# How an antibody Fv meets a Paenibacillus carrier domain

The starting design is an antibody Fv modelled against a carrier domain-containing protein from Paenibacillus.

Target sequence: MIERRDRRELEYKVVQIVQALLGTKEVSMETCLLGQHGILDSVTAVALVVQLEQAFEISFGDEDLTLDNLSSAGTIVAFLEKRMDDKDH

Starting design: VH: QVQLVQSGAEVKKPGSSVKVSCKASGYTSTKYIAHWVRQAPGQGLEWIGVIFSVWKRIAYNQKFKGRATITADKSTSTAYMELSSLRSEDTAVYYCARINVYPDIESLGNFVWGQGTLVTVSS VL: QIQLTQSPSSLSASVGDRVTITCSASSSVSTMYWYQQKPGKAPKAWIYKTSNLDSGVPSRFSGSGSGTDYTLTISSLQPEDFATYYCQQQNNPPFTFGGGTKVEIK

Co-folded model of the target and the binder:
Amino acid sequence: MIERRDRRELEYKVVQIVQALLGTKEVSMETCLLGQHGILDSVTAVALVVQLEQAFEISFGDEDLTLDNLSSAGTIVAFLEKRMDDKDH
Amino acid sequence: QVQLVQSGAEVKKPGSSVKVSCKASGYTSTKYIAHWVRQAPGQGLEWIGVIFSVWKRIAYNQKFKGRATITADKSTSTAYMELSSLRSEDTAVYYCARINVYPDIESLGNFVWGQGTLVTVSS
Amino acid sequence: QIQLTQSPSSLSASVGDRVTITCSASSSVSTMYWYQQKPGKAPKAWIYKTSNLDSGVPSRFSGSGSGTDYTLTISSLQPEDFATYYCQQQNNPPFTFGGGTKVEIK
Repeated sequence: MIERRDRRELEYKVVQIVQALLGTKEVSMETCLLGQHGILDSVTAVALVVQLEQAFEISFGDEDLTLDNLSSAGTIVAFLEKRMDDKDH
Repeated sequence: QVQLVQSGAEVKKPGSSVKVSCKASGYTSTKYIAHWVRQAPGQGLEWIGVIFSVWKRIAYNQKFKGRATITADKSTSTAYMELSSLRSEDTAVYYCARINVYPDIESLGNFVWGQGTLVTVSS
Repeated sequence: QIQLTQSPSSLSASVGDRVTITCSASSSVSTMYWYQQKPGKAPKAWIYKTSNLDSGVPSRFSGSGSGTDYTLTISSLQPEDFATYYCQQQNNPPFTFGGGTKVEIK
């Protein structure tokens, strides 16, 4: 297990970012962020992407900006774990 | 803190095109959302389209699909909306509205509006 | 596309009255945006993400709601509040506006 990939710390950071954007603590790993029942509007979704890029020092490409990657805090964490294991970055 | 300045009023003939500019100044960002909106005399606000600079995506109101083109020039912080095949019912004030997205959550507020550009379409 | 119905389309009230403007969406949205427009002027951002007042907006204004039903409330109407107020959804394109509510002071 690599320390920079501590899953629980990653989960905490992602949930904190979403909570701050929405001004509420009622956000969990399973909360639907984007999609049919998503709690984010399009403006807040852009803000989320920007804050994730800064917090984790990554850049999202067009192929990364999908419902598969952004639908919940859980899917965001899974994406970030994969991205941080990528030796090409 | 951010100001939007739009191009001046235009008088156009039916069938021609108009290109309205919207220059952002002050504390700006290359990561932004910009709407284009119009208001015919005595009428409400009508959404034309949006550019999401982060996603490099543009969406249009279906009513204007094929006639409206939204573009941006990052080097001058200027957005453009071009409307072709103008008709008399396109006479309106055209607005840009922009929100800059910053890494700091406290910077994410509401949209700033330009002063409007009157486009008059008459023969 | 999501249609927004504002009610009432116009109202006339006295200084000091509590005024409530509603915005109903044809399907659920996460948030609502509100704009104030005075005659001959560009709209101004007023309330963002349902309940957040834009800079310089007096505290007598408030926003609330969820799902399909949203409100803008003025707790004590002032003469300078004469304007048309528009709601807008930004969940899904097209990012539609409500038809506006014109507020007049008696």

Residues are numbered sequentially along each chain, not by an antibody scheme. The heavy chain covers a hydrophobic helical face formed by target Val43, Val46, Ala47 and Val50. The light chain meets the polar start of that helix, hydrogen bonding to target Asp41 and Ser42.

All structures and binding outcomes here are computed predictions, not measurements. Each candidate is built from, and compared with, the best design so far, called the baseline.

## The light-chain loops near target Asp41 and Ser42

What do heavy-chain Ala34Leu and light-chain Ser30Pro do?

Result: The pair is predicted to be beneficial and becomes the baseline. In CDR-L1, Ser30 hydrogen bonds to the backbone of target Gly38 and Ile39. Proline gives up those bonds and rests against target Ile39 and Asp41. Light-chain Tyr33 gains contact with target Val43, while light-chain Asn91 loosens. Heavy-chain position 34 has no steady target contact before or after. Proline may stiffen its loop usefully, but neither substitution is tested alone.

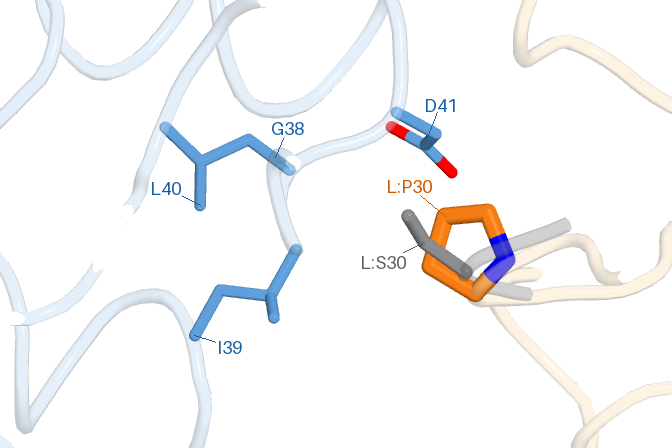
Light-chain Ser30Pro beside target Gly38, Ile39, Leu40 and Asp41, with the old side chain gray, the new one orange and target residues blue. These views use one predicted model apiece and draw its polar contacts as dashes; the discussion ignores those that don't recur across predictions.

How does a candidate with heavy-chain Lys56Arg and light-chain Tyr33Phe and Asn91Ser fare?

Result: It is predicted to be strongly deleterious, and no reliable bound arrangement emerges. In the baseline, Lys56 touches target Asp62, Tyr33 hydrogen bonds to target Asp41, and Asn91 only grazes the surface. Phenylalanine lacks the hydroxyl for that bond, one possible contributor among the three changes.

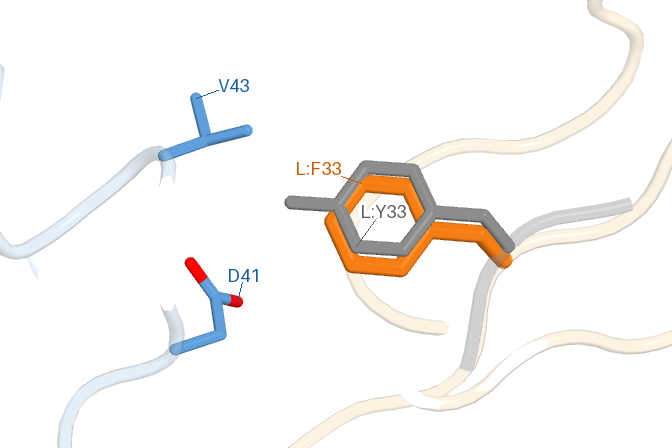
Light-chain Tyr33Phe with target Asp41 and Val43.

What follows from heavy-chain Asp104Ser with light-chain Phe95Thr?

Result: This combination is predicted to be harmful. Asp104 has only a glancing contact with target Gln51 to lose. Phe95, in CDR-L3, lies against target Ser42, which the smaller threonine no longer holds. Heavy-chain contacts with target Val49, Gln51 and Gln54 also disappear, suggesting a wider loosening.

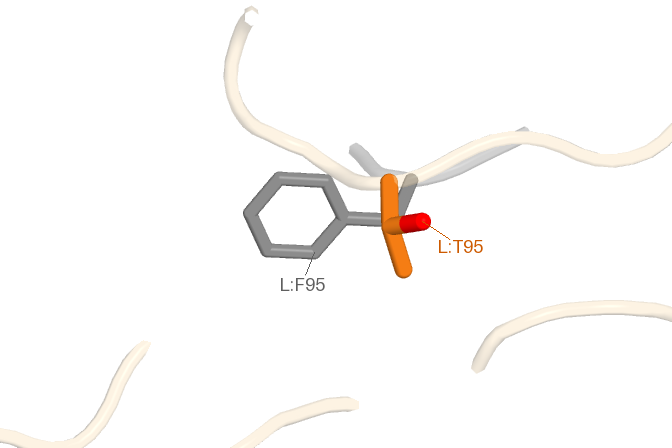
Light-chain Phe95Thr, with the old binder laid onto the new pose and no target residue near enough to draw.

What about light-chain Pro30Glu alone?

Result: The substitution is predicted to be neutral, so proline stays. Glutamate reaches target Leu22 and hydrogen bonds to target Thr44 and the Asp41 backbone. It also brings a negative charge close to that aspartate, and light-chain Tyr33 loses its hydrogen bond there. The gains and costs plausibly cancel.

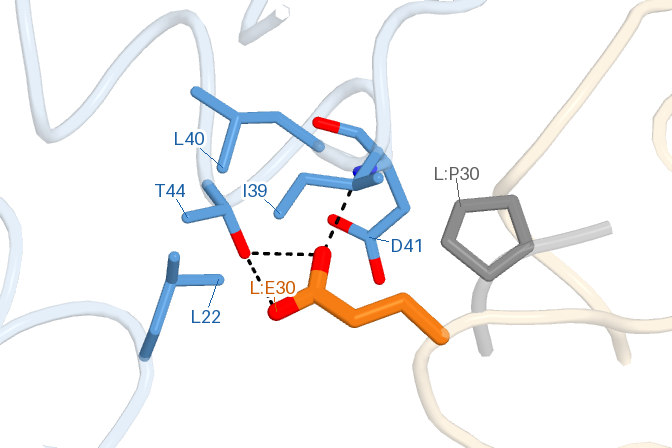
Light-chain Pro30Glu among target Leu22, Ile39, Leu40, Asp41 and Thr44.

## CDR-H2 and CDR-H3

What happens with heavy-chain Trp55Gln and light-chain Tyr33Asn?

Result: Together they are predicted to be very harmful, and the antibody cannot be placed with confidence. In the baseline, Trp55 of CDR-H2 spreads over target Ala45, Val46, Val49, Leu65 and Leu70, while Tyr33 covers target Asp41 and Val43. Smaller polar amides probably replace these broad rings poorly, though their separate effects are unknown.

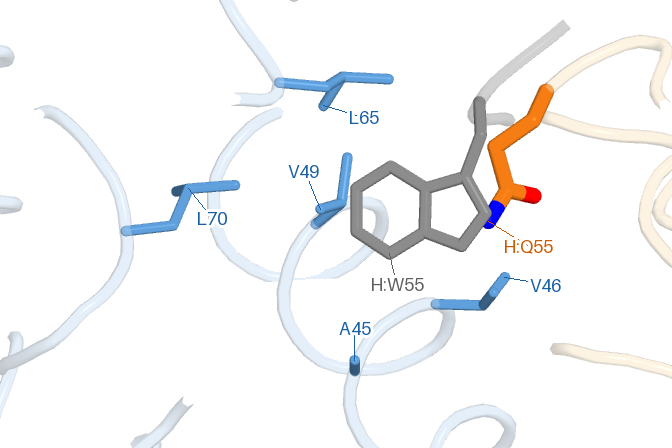
Heavy-chain Trp55Gln with target Ala45, Val46, Val49, Leu65 and Leu70.

How does CDR-H3 respond to heavy-chain Asn100Asp, Tyr102Trp and Gly109Tyr?

Result: The trio is predicted to be helpful and is carried forward. Where glycine makes no lasting contact, Tyr109 lies against target Val43 and Ala47. Position 100 stays off the target, and position 102 remains marginal. Heavy-chain Ile99 takes over from Phe111 against target Val43, and heavy-chain Pro103 gains a backbone hydrogen bond to target Gln51. Better coverage of the hydrophobic helix is a reasonable explanation, but the credit belongs to the set.

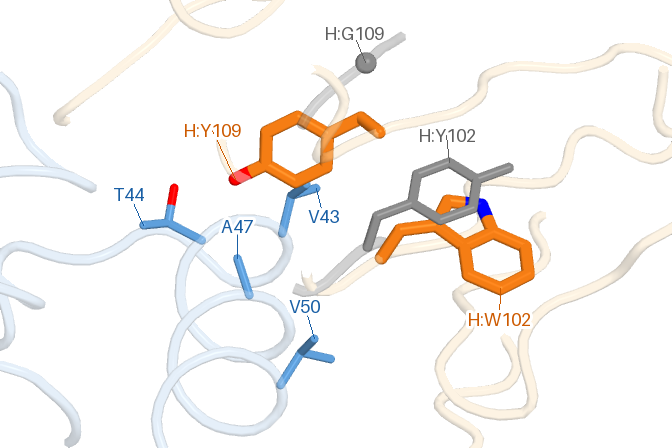
Heavy-chain Gly109Tyr and Tyr102Trp with target Val43, Thr44, Ala47 and Val50.

What is the effect of heavy-chain Arg57Glu?

Result: This charge reversal in CDR-H2 is predicted to be beneficial and joins the baseline. Neither side chain steadily touches the target. Nearby, heavy-chain Phe52 gains contact with target Val46 as heavy-chain Val54 loses it, an exchange that does not clearly explain the improvement.

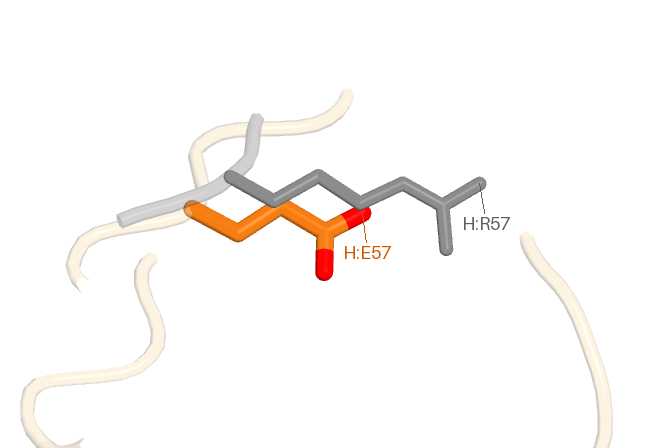
Heavy-chain Arg57Glu, with no target residue close enough to draw.

## Around target Val43

What does light-chain Tyr33Lys do on its own?

Result: It is predicted to be strongly deleterious. Tyrosine hydrogen bonds to target Asp41 and lies against both it and Val43. Lysine could in principle pair with the aspartate, yet it forms no stable contact. Heavy-chain Lys56 also loses the salt bridge it makes to target Asp62 in the baseline. A flexible positive charge appears to be no replacement for the ring and its hydroxyl.

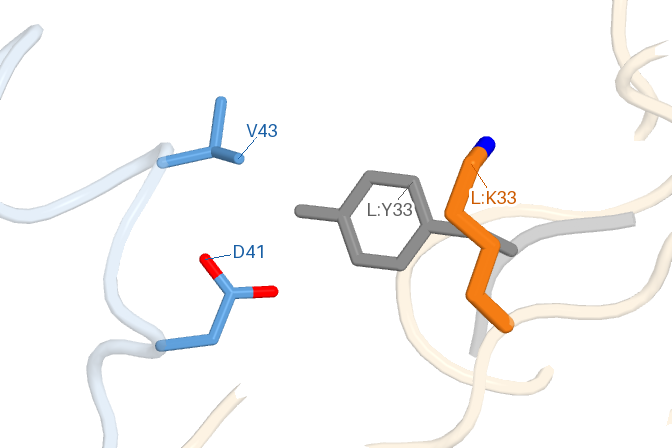
Light-chain Tyr33Lys with target Asp41 and Val43.

How do heavy-chain Ile33Val and Tyr109Lys compare with the baseline?

Result: The candidate is predicted to be very harmful. In CDR-H1, Ile33 touches target Val43 and Val46, but the shorter valine reaches only Val46. Lys109 loses tyrosine's contacts with target Val43 and Ala47. Heavy-chain Phe111 and Leu108 pick up those residues, apparently without making up for the lost nonpolar cover.

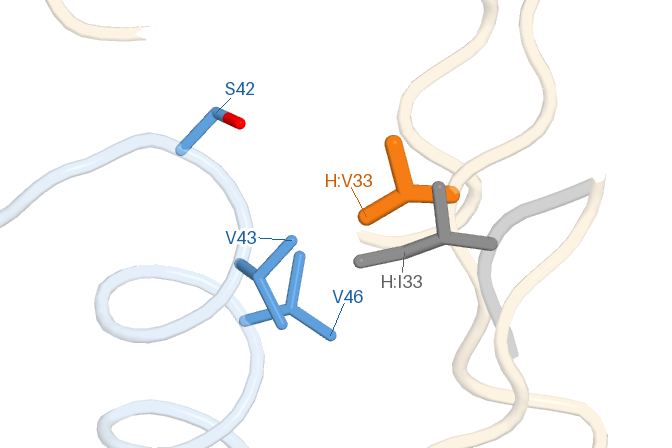
Heavy-chain Ile33Val with target Ser42, Val43 and Val46.

What if heavy-chain Ile33Val comes with heavy-chain Trp102Ala?

Result: This pairing is predicted to be deleterious. The pose shifts, leaving Val33 against target Ser42 instead of Val43 and Val46. Heavy-chain Trp55 slides from target Ala45 and Val46 to Leu67 and Leu70. Position 102 only brushes the target in either form, so any role for its bulk may be indirect.

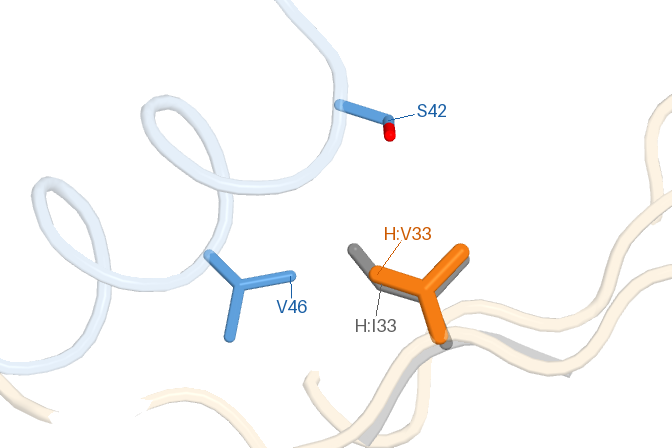
Heavy-chain Ile33Val near target Ser42 and Val46, with the old binder laid onto the new pose.

## CDR-H2 and CDR-L1

What comes of heavy-chain Trp55Val and Lys56Gly with light-chain Pro30Gln?

Result: These substitutions are predicted to be harmful. Val55 keeps target Leu65 but gives up Ala45 and Val46, and Gly56 cannot form the salt bridge to target Asp62. Gln30 adds hydrogen bonds to target Thr44 and the Asp41 backbone, which seem insufficient to offset the CDR-H2 losses.

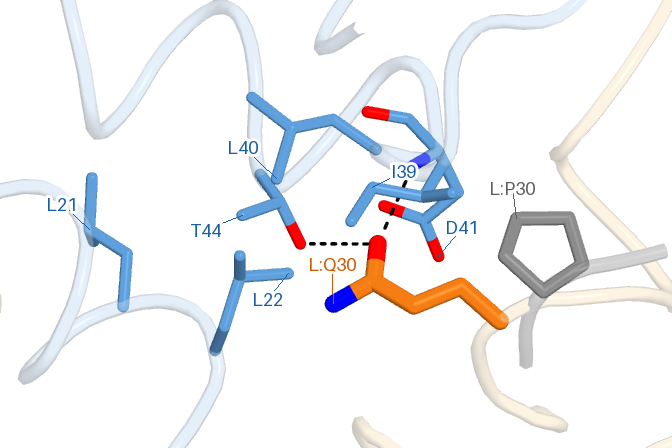
Light-chain Pro30Gln among target Leu21, Leu22, Ile39, Leu40, Asp41 and Thr44.

Where do heavy-chain Phe52Trp and Trp102Glu with light-chain Thr31Asn leave the design?

Result: The set is predicted to be highly deleterious. Phe52 sits against target Ser42 and Val46, whereas the larger tryptophan only hydrogen bonds to Ser42. Asn31 loses threonine's hydrogen bond to target Asp41, and Glu102 skims target Val50. Both nonpolar and polar contacts suffer, so no single cause stands out.

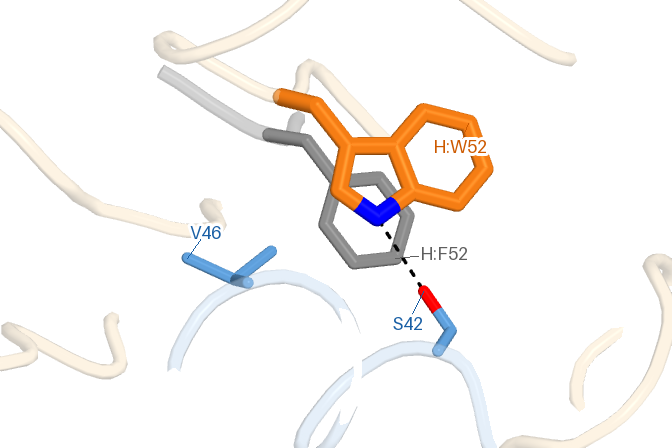
Heavy-chain Phe52Trp with target Ser42 and Val46.

How does light-chain Tyr33Arg fare?

Result: Arginine here is predicted to be very harmful. It loses tyrosine's hold on target Asp41 and scarcely reaches Val43. Light-chain Gln90 and Asn91 gain hydrogen bonds, but light-chain Pro30 parts from target Asp41. As with lysine, the inference is that shape matters more here than opposite charge.

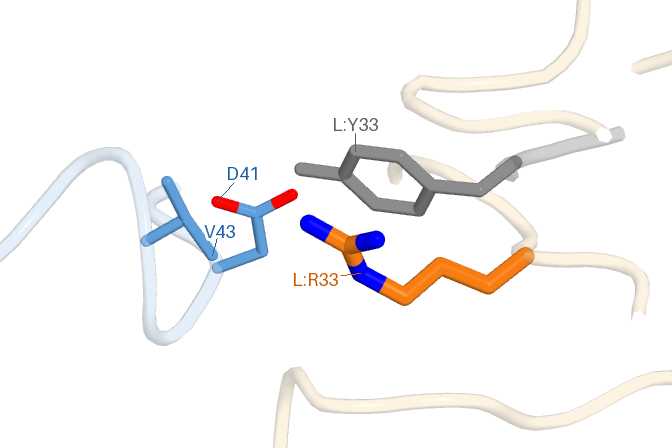
Light-chain Tyr33Arg with target Asp41 and Val43.

## CDR-H3 along the target helices

What do heavy-chain Pro103Asp and light-chain Pro30Gly change?

Result: The two are predicted to be strongly deleterious. Asp103 keeps contact with target Gln54 but loses Val50 and the backbone hydrogen bond to Gln51. Gly30 lets go of target Ile39 and Asp41. Replacing both prolines may also make the loops more flexible and costlier to order on binding.

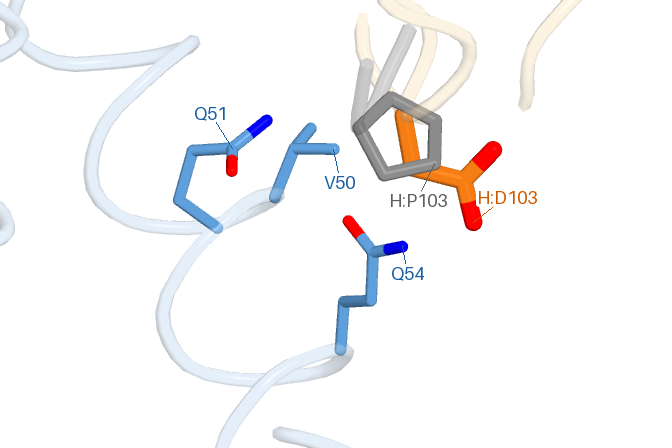
Heavy-chain Pro103Asp with target Val50, Gln51 and Gln54.

What about heavy-chain Val101Ile with light-chain Tyr33Phe and Asn91Leu?

Result: This candidate is predicted to be harmful. Like valine, Ile101 touches target Val46, Ala47 and Val50. Phe33 stays against target Asp41 but loses the hydrogen bond and the Val43 contact, while Leu91 loses a backbone hydrogen bond to target Ser42. The visible losses point to the light chain, without isolating a substitution.

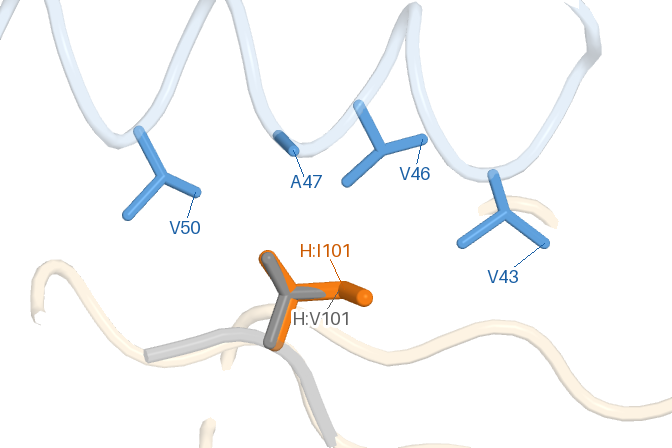
Heavy-chain Val101Ile with target Val43, Val46, Ala47 and Val50.

What is the effect of heavy-chain Leu108Trp?

Result: The substitution is predicted to be highly deleterious. Tryptophan keeps leucine's contact with target Leu21 and adds Ala47, so the contacts do not explain the outcome. The larger ring may strain the loop's fit.

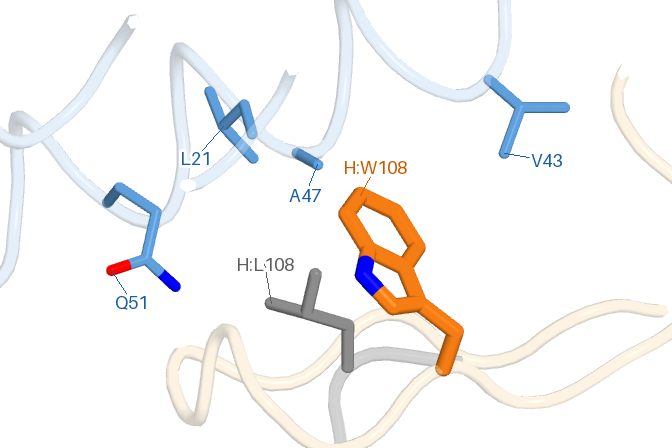
Heavy-chain Leu108Trp with target Leu21, Val43, Ala47 and Gln51.

## The whole interface

The best design in the series carries heavy-chain Ala34Leu, Arg57Glu, Asn100Asp, Tyr102Trp and Gly109Tyr, plus light-chain Ser30Pro. Together these are predicted to be strongly beneficial relative to the start, and the interface is modelled with confidence.

Final design: VH: QVQLVQSGAEVKKPGSSVKVSCKASGYTSTKYILHWVRQAPGQGLEWIGVIFSVWKEIAYNQKFKGRATITADKSTSTAYMELSSLRSEDTAVYYCARIDVWPDIESLYNFVWGQGTLVTVSS VL: QIQLTQSPSSLSASVGDRVTITCSASSSVPTMYWYQQKPGKAPKAWIYKTSNLDSGVPSRFSGSGSGTDYTLTISSLQPEDFATYYCQQQNNPPFTFGGGTKVEIK

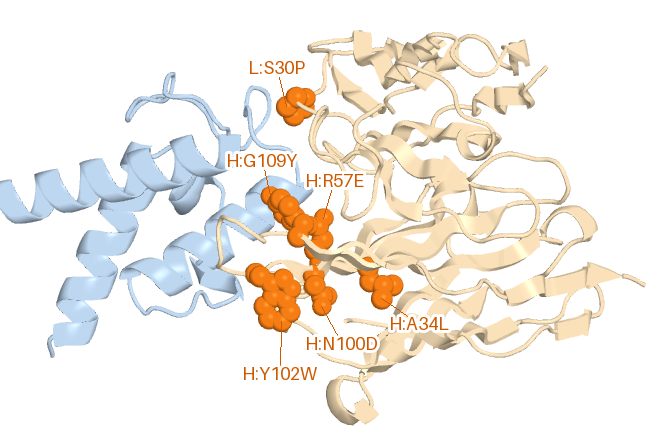
The final complex, with the target pale blue, the binder pale orange and side chains that differ from the start as orange spheres.

The predictions favor close nonpolar cover of the target helix from Val43 to Val50. Heavy-chain Ile33, Val101 and Pro103 supply aliphatic surfaces, and Phe52, Trp55 and Tyr109 supply aromatic ones, although the evidence for each comes from combined substitutions. At the edges, heavy-chain Lys31 and Lys56 form salt bridges to target Glu53 and Asp62. Glutamate is favored over arginine at heavy-chain position 57 despite making no steady contact.

Around target Asp41, the predictions favor light-chain Tyr33, accompanied by a hydrogen-bonding Thr31. Every candidate that replaces this tyrosine falls behind. Its hydrogen bond is probably only part of the reason, since light-chain Pro30Glu loses that bond and is still predicted to be harmless.

The clearest things the predictions disfavor are lysine or arginine at light-chain position 33 and tryptophan at heavy-chain position 108. They also weigh against combinations that shrink the residues covering the hydrophobic helix or make them polar.